The target is a Dabb family protein from the Flavobacteriaceae. The site considered here runs along a helical stretch of its surface and extends onto a neighboring loop and strand. The binder is a helical minibinder of 79 residues.

Target sequence: MKVDSNNFEPTFVHNVYFWLKNPNSEDDKKVFKTSLRKFLDASKYANTNFIGVAPNATRDVVDGSFTFSLLVSFTSVENQQKYQDEEAHLTFIEESAHLWDKVVVYDSTTI

Starting binder sequence: GKSIEDIFREIVEENPGATMKELAELFLRIMEENGMSVEELIEELEAMLRSGNIADEREKQILKALIHLFKKYLAALNQ

The two are predicted to dock like this:
């Protein structure tokens, strides 16, 4: 399902922040990004997604310590569970988890 | 002896750069030395996941991926 630019109404949003063991390694970052993009492109249940990096922010409230961020939206809570069990998701873990230092997840549902 | 949970944490903590394949091979070696079948290993790891005792998200994802790899290995043996 593609996002309509005039109507973005997800029911569930999955936000993930990754800290890599070697955040200054261009090789490690390339492996991580390539693997994550491959997974998200193959997913049957992710509605929309965004892969980001910490901006060059100067305000104290902005926590820019992470290496990569991921936002994934879902049209239902059931689809989020199915996403977690996808072969492509497990392949992403197999290919990249040795690069991870820390992972934090913030899941939220619509008000 | 050591619980499967203690073995899992030890393997992951002592091998921070290991790939999932390398971790799986270490687990299989330890379980073979203790006479455990792949089926028994899968059952123990699934029980560990269900227990909720794995608080660290990175470790939880590693555990899920290991279970998946062992299930694929078991399926290949049954060909």
């Amino acid at each position: 399902m593609k996002v309509d630019s005039n109507n973005f109404e997800p029911t569930f949003v999955h936000n993930v922040y990754f800290w890599l063991k070697n955040p200054n390694s261009e090789d490690d970052k390339k492996v991580f990004k390539t693997s994550l993009r491959k997974f998200l492109d193959a997913s049957k249940y992710a509605n929309t997604n965004f892969i980001g990096v910490a901006p060059n922010a100067t305000r104290d409230v902005v926590d820019g310590s992470f290496t990569f961020s991921l936002l994934v939206s879902f049209t239902s809570v059931e689809n989020q569970q199915k996403y977690q069990d996808e072969e492509a998701h497990l392949t992403f873990i197999e290919e990249s988890a040795h690069l991870w230092d820390k992972v934090v997840v913030y899941d939220s549902t619509t008000i | 002896g050591k619980s499967i949970e203690d073995i899992f944490r030890e393997i992951v903590e002592e091998n921070p750069g290991a790939t999932m394949k390398e971790l799986a091979e270490l687990f299989l070696r330890i379980m073979e030395e203790n006479g455990m079948s792949v089926e028994e290993l899968i059952e123990e790891l699934e029980a560990m996941l269900r227990s909720g005792n794995i608080a660290d998200e990175r470790e939880k994802q590693i555990l899920k991926a290991l279970i998946h790899l062992f299930k694929k290995y078991l399926a290949a043996l049954n060909q």

Nothing here has been measured: all structures and outcomes are computed predictions. Every substitution is in the binder, and each variant is built from and compared with the best design so far, called the reference. The starting design is the first reference.

## Variant 1: positions 57 and 58

This variant changes glutamate 57 to isoleucine and arginine 58 to asparagine, both in the binder's fourth helix. Glu57 rests on the target's Val103 and Val105. Arg58 lies against the target's Trp100 and hydrogen bonds to its backbone, close to the like charge of Lys21.

The complex is predicted to be less tight than with the reference. No reliable binding pose emerges, and either substitution could be responsible.

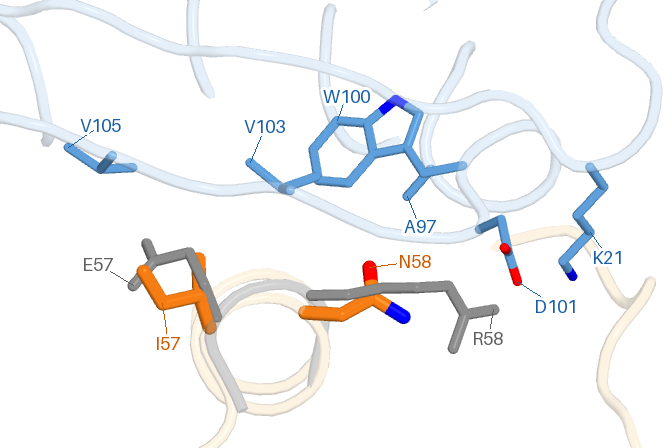
Glutamate 57 to isoleucine and arginine 58 to asparagine near the target's Lys21, Trp100, Val103 and Val105, with old side chains gray, new ones orange and target residues blue. These views use one predicted model apiece and draw its polar contacts as dashes; some don't hold up in repeat predictions, and the text doesn't count them.

## Variant 2: positions 58 and 61

Here the substitutions are arginine 58 to phenylalanine and glutamine 61 to leucine. Both original residues touch the target's Trp100, and Gln61 also meets Ile93.

The modelled interaction about matches that of the reference, which stays. Phe58 still covers Trp100, and Leu61 keeps the glutamine's partners. The backbone hydrogen bond disappears, but so does the charge beside the target's Lys21, so gains and losses may cancel.

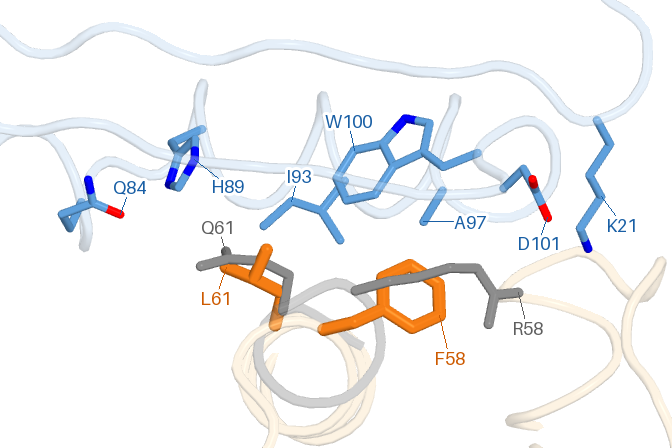
Arginine 58 to phenylalanine and glutamine 61 to leucine, with the target's Lys21, Ile93 and Trp100.

## Variant 3: position 58

The only change is arginine 58 to aspartate, reversing the charge of the residue that sits on the target's Trp100 near Lys21.

Affinity is estimated to be lower than the reference's, and the binder has no well-defined pose. A negative charge might suit Lys21, but aspartate is probably too short to cover the tryptophan, and the target's own Asp101 is nearby.

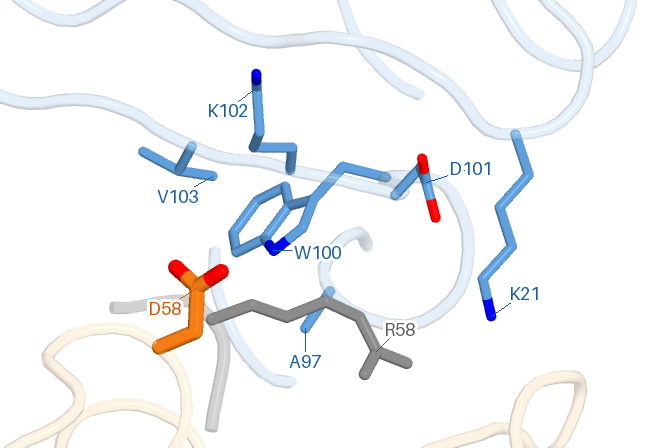
Arginine 58 to aspartate, with the target's Lys21, Trp100 and Asp101.

## Variant 4: position 65

Next comes alanine 65 to serine, in the fourth helix. The alanine's methyl group sits against the target's Ile93.

Relative to the reference, this lowers predicted affinity and leaves the pose uncertain. Serine adds only a hydroxyl, but an isoleucine offers that group no hydrogen bond partner, which may make it costly to bury.

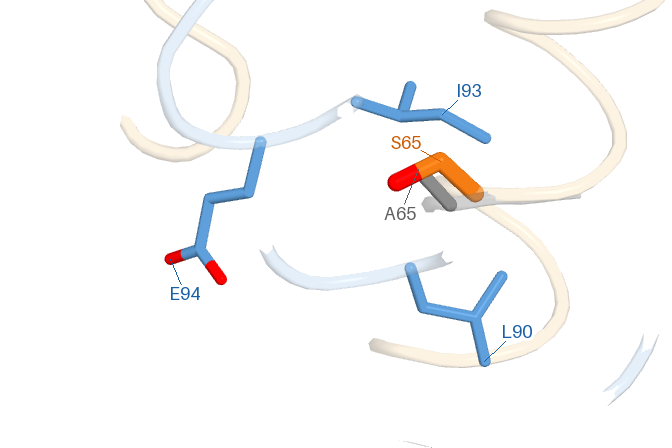
Alanine 65 to serine, with the target's Leu90, Ile93 and Glu94.

## Variant 5: positions 17 and 64

This variant pairs glycine 17 to serine, in a loop, with lysine 64 to leucine, in the fourth helix. Gly17 grazes the target's Lys21 and His98, and Lys64 just reaches Gln84.

The binder is expected to hold about as tightly as the reference, and neither change is kept. Both new residues remain as marginal as the old ones, while packing elsewhere shifts a little.

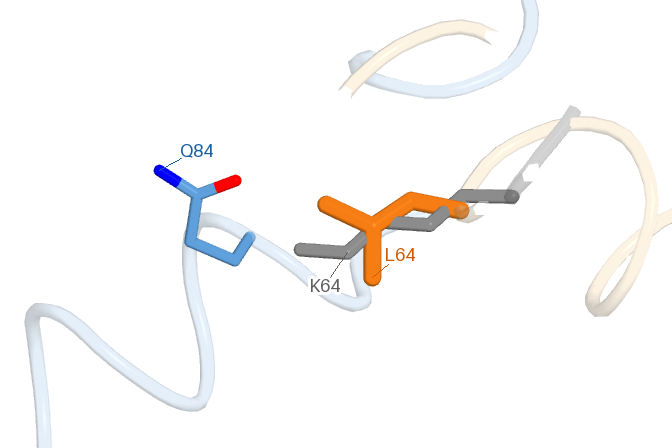
Lysine 64 to leucine, with the target's Gln84.

## Variant 6: positions 44 and 68

The substitutions are glutamate 44 to arginine and histidine 68 to tryptophan. Glu44, in the third helix, has no lasting target contact. His68, in the fourth, hydrogen bonds to the target's Glu87 and touches Leu90.

The predicted interaction is stronger than the reference's, so this variant becomes the reference with both changes. Trp68 gives up the hydrogen bond but spreads across the target's Glu87, Leu90, Thr91 and Glu94. Arg44 makes no lasting contact, so the broad ring is the likelier cause, though the pair is not separated here.

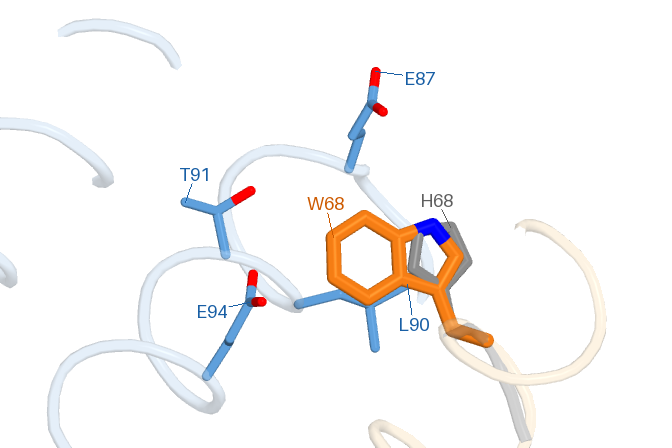
Histidine 68 to tryptophan, with the target's Glu87, Leu90, Thr91 and Glu94.

## Variant 7: positions 20 and 62

Here we have methionine 20 to tyrosine and isoleucine 62 to aspartate. Met20, in the second helix, leans on the target's Glu94, while Ile62, in the fourth, brushes Ile93 and Ala97.

Estimated affinity falls far below the reference's, with no dependable pose. A rigid ring may not fit where methionine does, or a charge at 62 may be unwelcome among nonpolar neighbors.

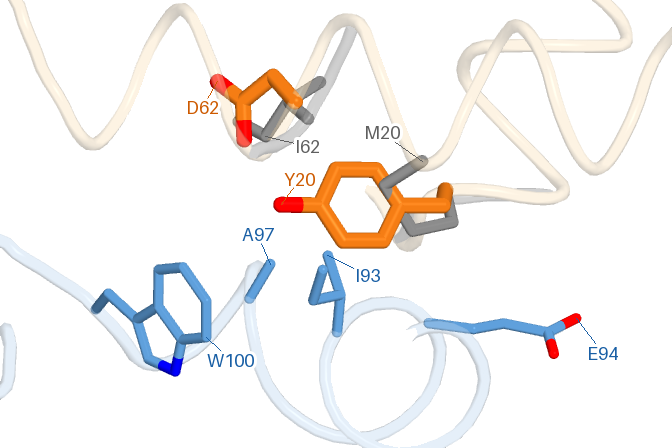
Methionine 20 to tyrosine and isoleucine 62 to aspartate, laid onto the earlier design's pose, with the target's Ile93, Glu94 and Ala97.

## Variant 8: positions 62 and 65

This variant combines isoleucine 62 to valine with alanine 65 to leucine. Ile62 lightly touches the target's Ile93 and Ala97, and Ala65 sits directly on Ile93.

Together they sharply lower predicted affinity from the reference level, and the pose is unresolved. Leucine plausibly crowds a space that fits alanine, although the smaller residue at 62 may contribute.

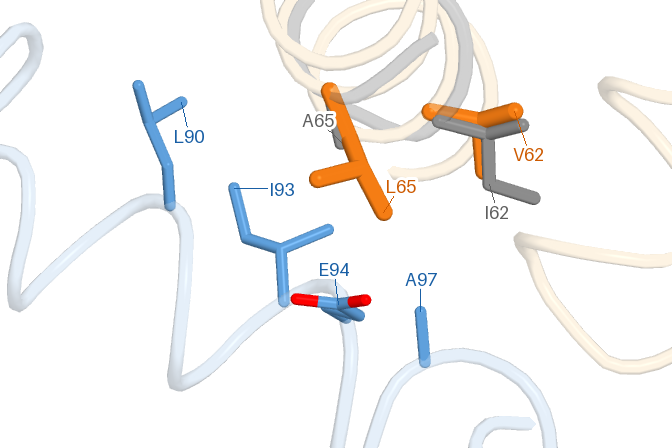
Isoleucine 62 to valine and alanine 65 to leucine, with the target's Leu90, Ile93, Glu94 and Ala97.

## Variant 9: position 57

The single substitution is glutamate 57 to lysine, where the binder lies over the target's strand residues Val103 and Val105.

The complex is predicted to be much looser than with the reference, and no clear pose is found. The valine contacts do not explain this, since lysine also has a nonpolar stem. The reversed charge may matter.

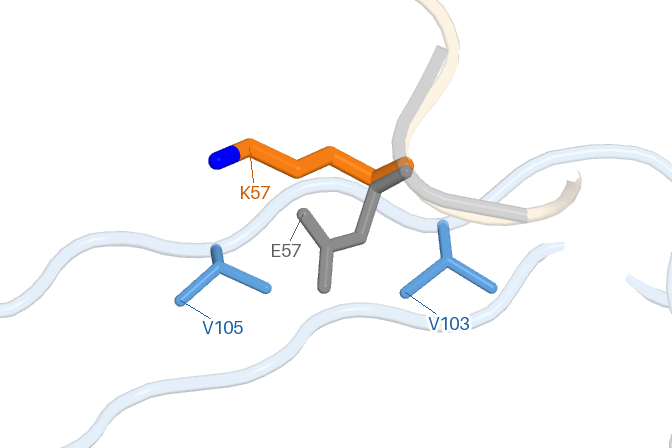
Glutamate 57 to lysine, with the target's Val103 and Val105.

## Variant 10: positions 20 and 68

The changes are methionine 20 to histidine and tryptophan 68 to isoleucine. Met20 touches the target's Glu94, and Trp68 covers the helix surface from Glu87 to Glu94.

The computed interaction is far weaker than the reference's, without a trustworthy pose. Isoleucine probably cannot span the tryptophan's footprint, but His20 may share the blame.

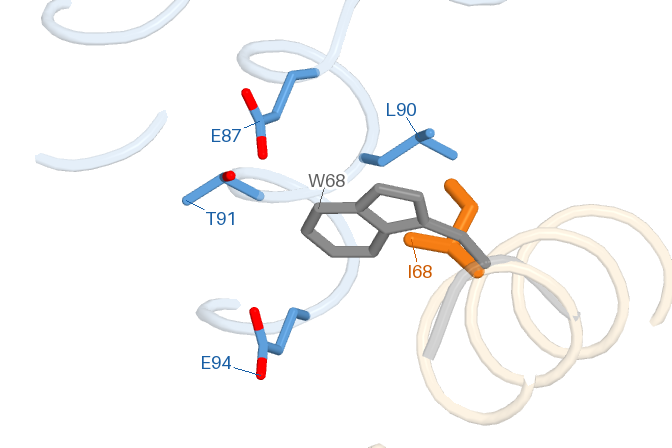
Tryptophan 68 to isoleucine, laid onto the earlier design's pose, with the target's Glu87, Leu90, Thr91 and Glu94.

## Variant 11: positions 17 and 64

This time glycine 17 to serine comes with lysine 64 to proline. Gly17 skims the target's Lys21 and His98, and in the current reference Lys64 hydrogen bonds to Gln84.

Affinity is estimated to be below the reference's, and the binder's placement is uncertain. Ser17 is tolerated in variant 5, so proline is the likelier cause: it lacks the backbone NH that a helix relies on.

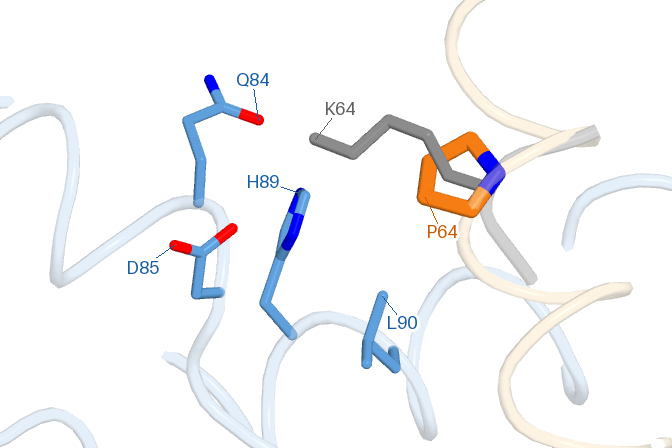
Lysine 64 to proline, with the target's Gln84, Asp85, His89 and Leu90.

## Variant 12: position 61

The substitution is glutamine 61 to methionine. The glutamine lies against the target's Ile93 and Trp100.

This raises predicted affinity over the reference, and Met61 is carried forward. It keeps those contacts and also reaches the target's Val103. A flexible, nonpolar chain seems to fill this hydrophobic patch better than one ending in an amide.

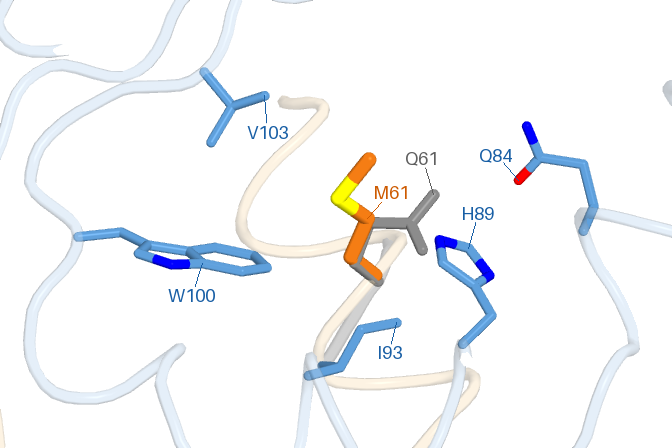
Glutamine 61 to methionine, with the target's Ile93, Trp100 and Val103.

## Variant 13: positions 58 and 68

Here the substitutions are arginine 58 to tyrosine and tryptophan 68 to histidine. Arg58 now touches the target's Trp100 and Asp101, still near Lys21, while Trp68 covers Glu87, Leu90, Thr91 and Glu94.

The variant is expected to bind much less tightly than the reference. Tyr58 keeps Trp100 but loses Asp101. His68 touches Glu87 and Leu90 and hydrogen bonds to Glu94, but misses Thr91. The binder's Glu57 also leaves the target's valines. New contacts elsewhere, including a salt bridge from the binder's Lys72 to the target's Glu94, apparently cannot replace the lost packing.

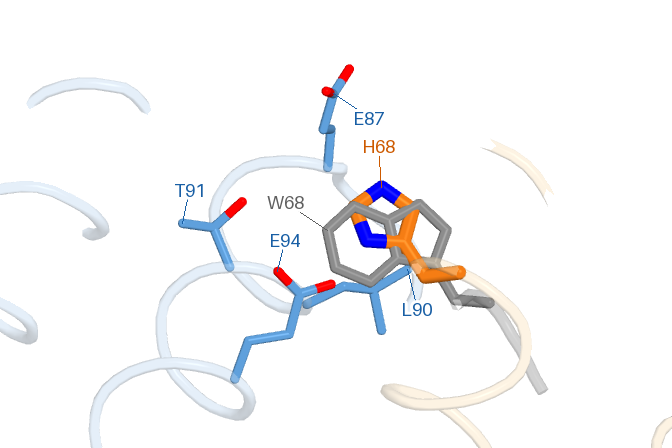
Tryptophan 68 to histidine, with the target's Glu87, Leu90, Thr91 and Glu94.

## Variant 14: position 68

The lone change is tryptophan 68 to arginine, replacing the ring that lies over Leu90 and Thr91 between the target's acidic Glu87 and Glu94.

The modelled interaction is weaker than the reference's. Arg68 points elsewhere, hydrogen bonding to the backbone of the target's Gln84, Asp85 and Glu86 and touching Asp85 and Leu90. With position 68 isolated, the result suggests that broad coverage is worth more here than hydrogen bonds or a complementary charge.

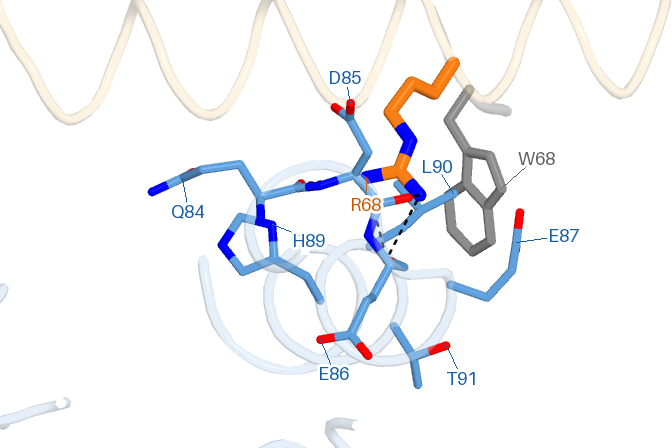
Tryptophan 68 to arginine, with the target's Gln84, Asp85, Glu86, Glu87 and Leu90.

## Variant 15: positions 60 and 64

This variant makes lysine 60 to arginine and lysine 64 to methionine, a turn apart in the fourth helix. Lys60 has no persistent target contact, and Lys64 only brushes the target's Gln84 and Leu90.

Estimated affinity is far higher than the reference's, and both substitutions join the new reference. Arg60 hydrogen bonds to the target's Gln84, while Met64 settles against Gln84 and Leu90. The pair appears to secure a loosely held edge of the site, but neither can be credited alone. Leucine at 64 makes no such contact in variant 5, so nonpolar character alone may not suffice.

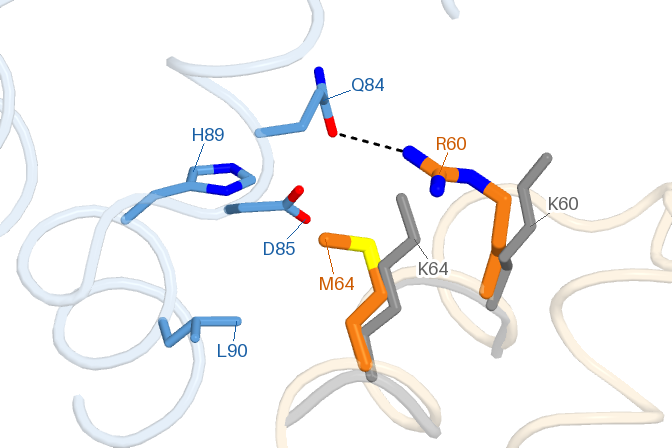
Lysine 60 to arginine and lysine 64 to methionine, with the target's Gln84, His89 and Leu90.

## Variant 16: positions 17 and 29

The substitutions are glycine 17 to asparagine and arginine 29 to glutamate. Gly17 grazes the target's Lys21 and His98, and Arg29, in the second helix, has no regular target contact.

Predicted affinity stays near the reference level, so neither is adopted. Asn17 remains peripheral, and Glu29 finds no target partner.

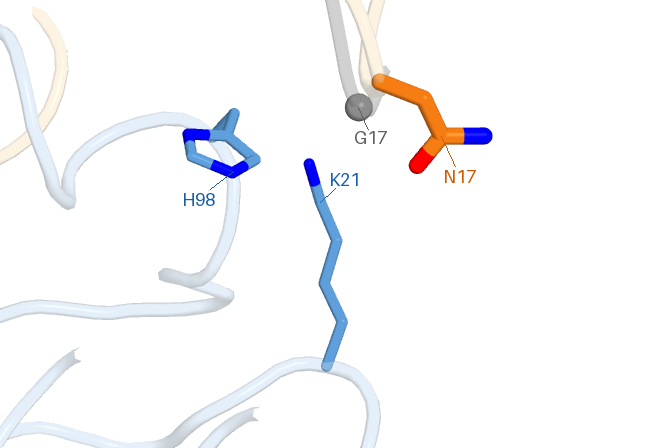
Glycine 17 to asparagine, with the target's Lys21 and His98.

## Variant 17: position 76

Next is alanine 76 to lysine, near the end of the fourth helix, where the alanine makes no stable contact with the target.

The complex is predicted to be about as tight as with the reference, which stays. The lysine appears too distant to engage the target.

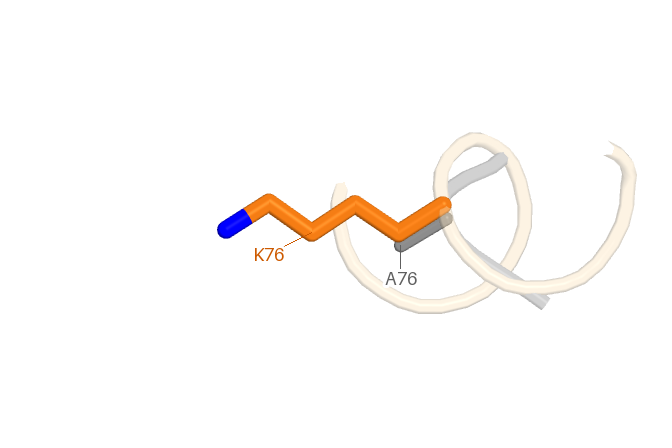
Alanine 76 to lysine, with no target residue close enough to be drawn.

## Variant 18: positions 17 and 50

Glycine 17 to asparagine is now paired with arginine 50 to alanine. Gly17 skirts the target's Lys21 and His98, and Arg50, in the third helix, has no lasting target contact.

The computed interaction roughly matches the reference's, and the pair is not kept. Asn17 again only grazes the target, and Ala50 stays outside the interface.

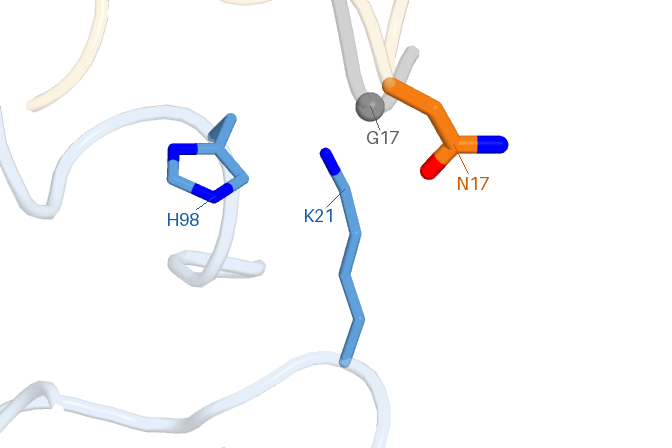
Glycine 17 to asparagine, with the target's Lys21 and His98.

## Variant 19: positions 5 and 26

The changes are glutamate 5 to lysine in the first helix and leucine 26 to methionine in the second. Neither original residue contacts the target consistently.

Estimated affinity is close to the reference's, which is retained. The new side chains also stay out of the interface, which likely explains the result.

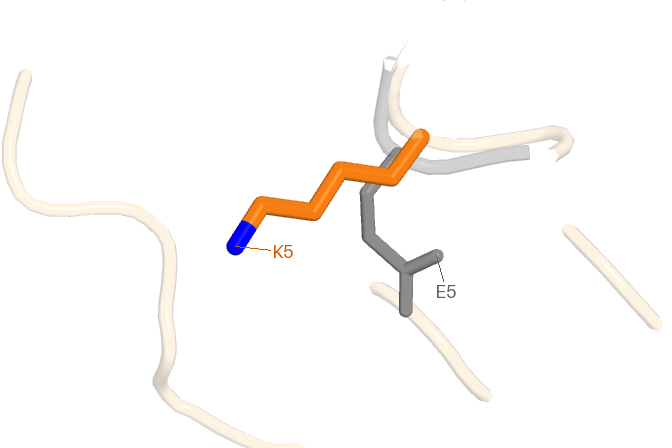
Glutamate 5 to lysine, with no target residue close enough to be drawn.

## What the target wants from a binder

The best design is variant 15, which carries Arg44, Arg60, Met61, Met64 and Trp68. It is predicted to bind far more tightly than the starting design, with a confidently modelled interface.

Final binder sequence: GKSIEDIFREIVEENPGATMKELAELFLRIMEENGMSVEELIERLEAMLRSGNIADERERMILMALIWLFKKYLAALNQ

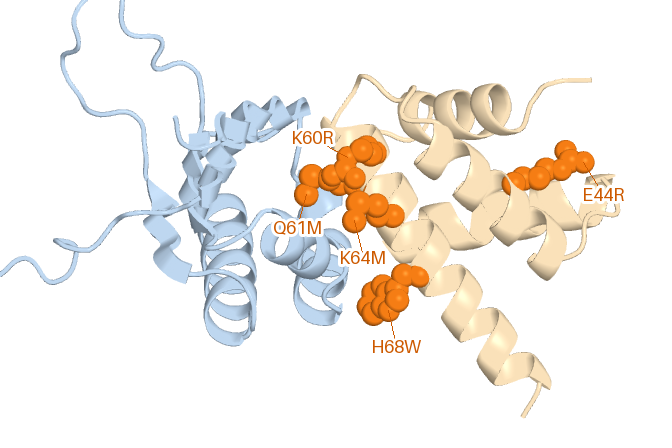
The whole final complex, with the target pale blue, the binder pale orange and side chains that differ from the start shown as orange spheres.

The predictions favor close packing along the binder's fourth helix. Position 68 prefers a broad aromatic ring over the target's Glu87, Leu90, Thr91 and Glu94. Position 61 suits a flexible nonpolar chain against Ile93 and Trp100, and position 65 a small nonpolar one on Ile93. Arg60 and Met64 are favored as a pair at the target's Gln84 and Leu90. Position 58 appears to need enough length to cover Trp100, as arginine does, and Glu57 is best kept over Val103 and Val105. The binder's Met20, on the target's Glu94, and Ile62 are also safest left alone, though each is changed only alongside another substitution.

The predictions argue against lysine at 57, aspartate at 58, serine at 65 and arginine at 68. Paired changes also cast doubt on proline at 64, bulk at 65 and smaller side chains at 68. Substitutions confined to the fringe or to positions away from the target offer little expected gain.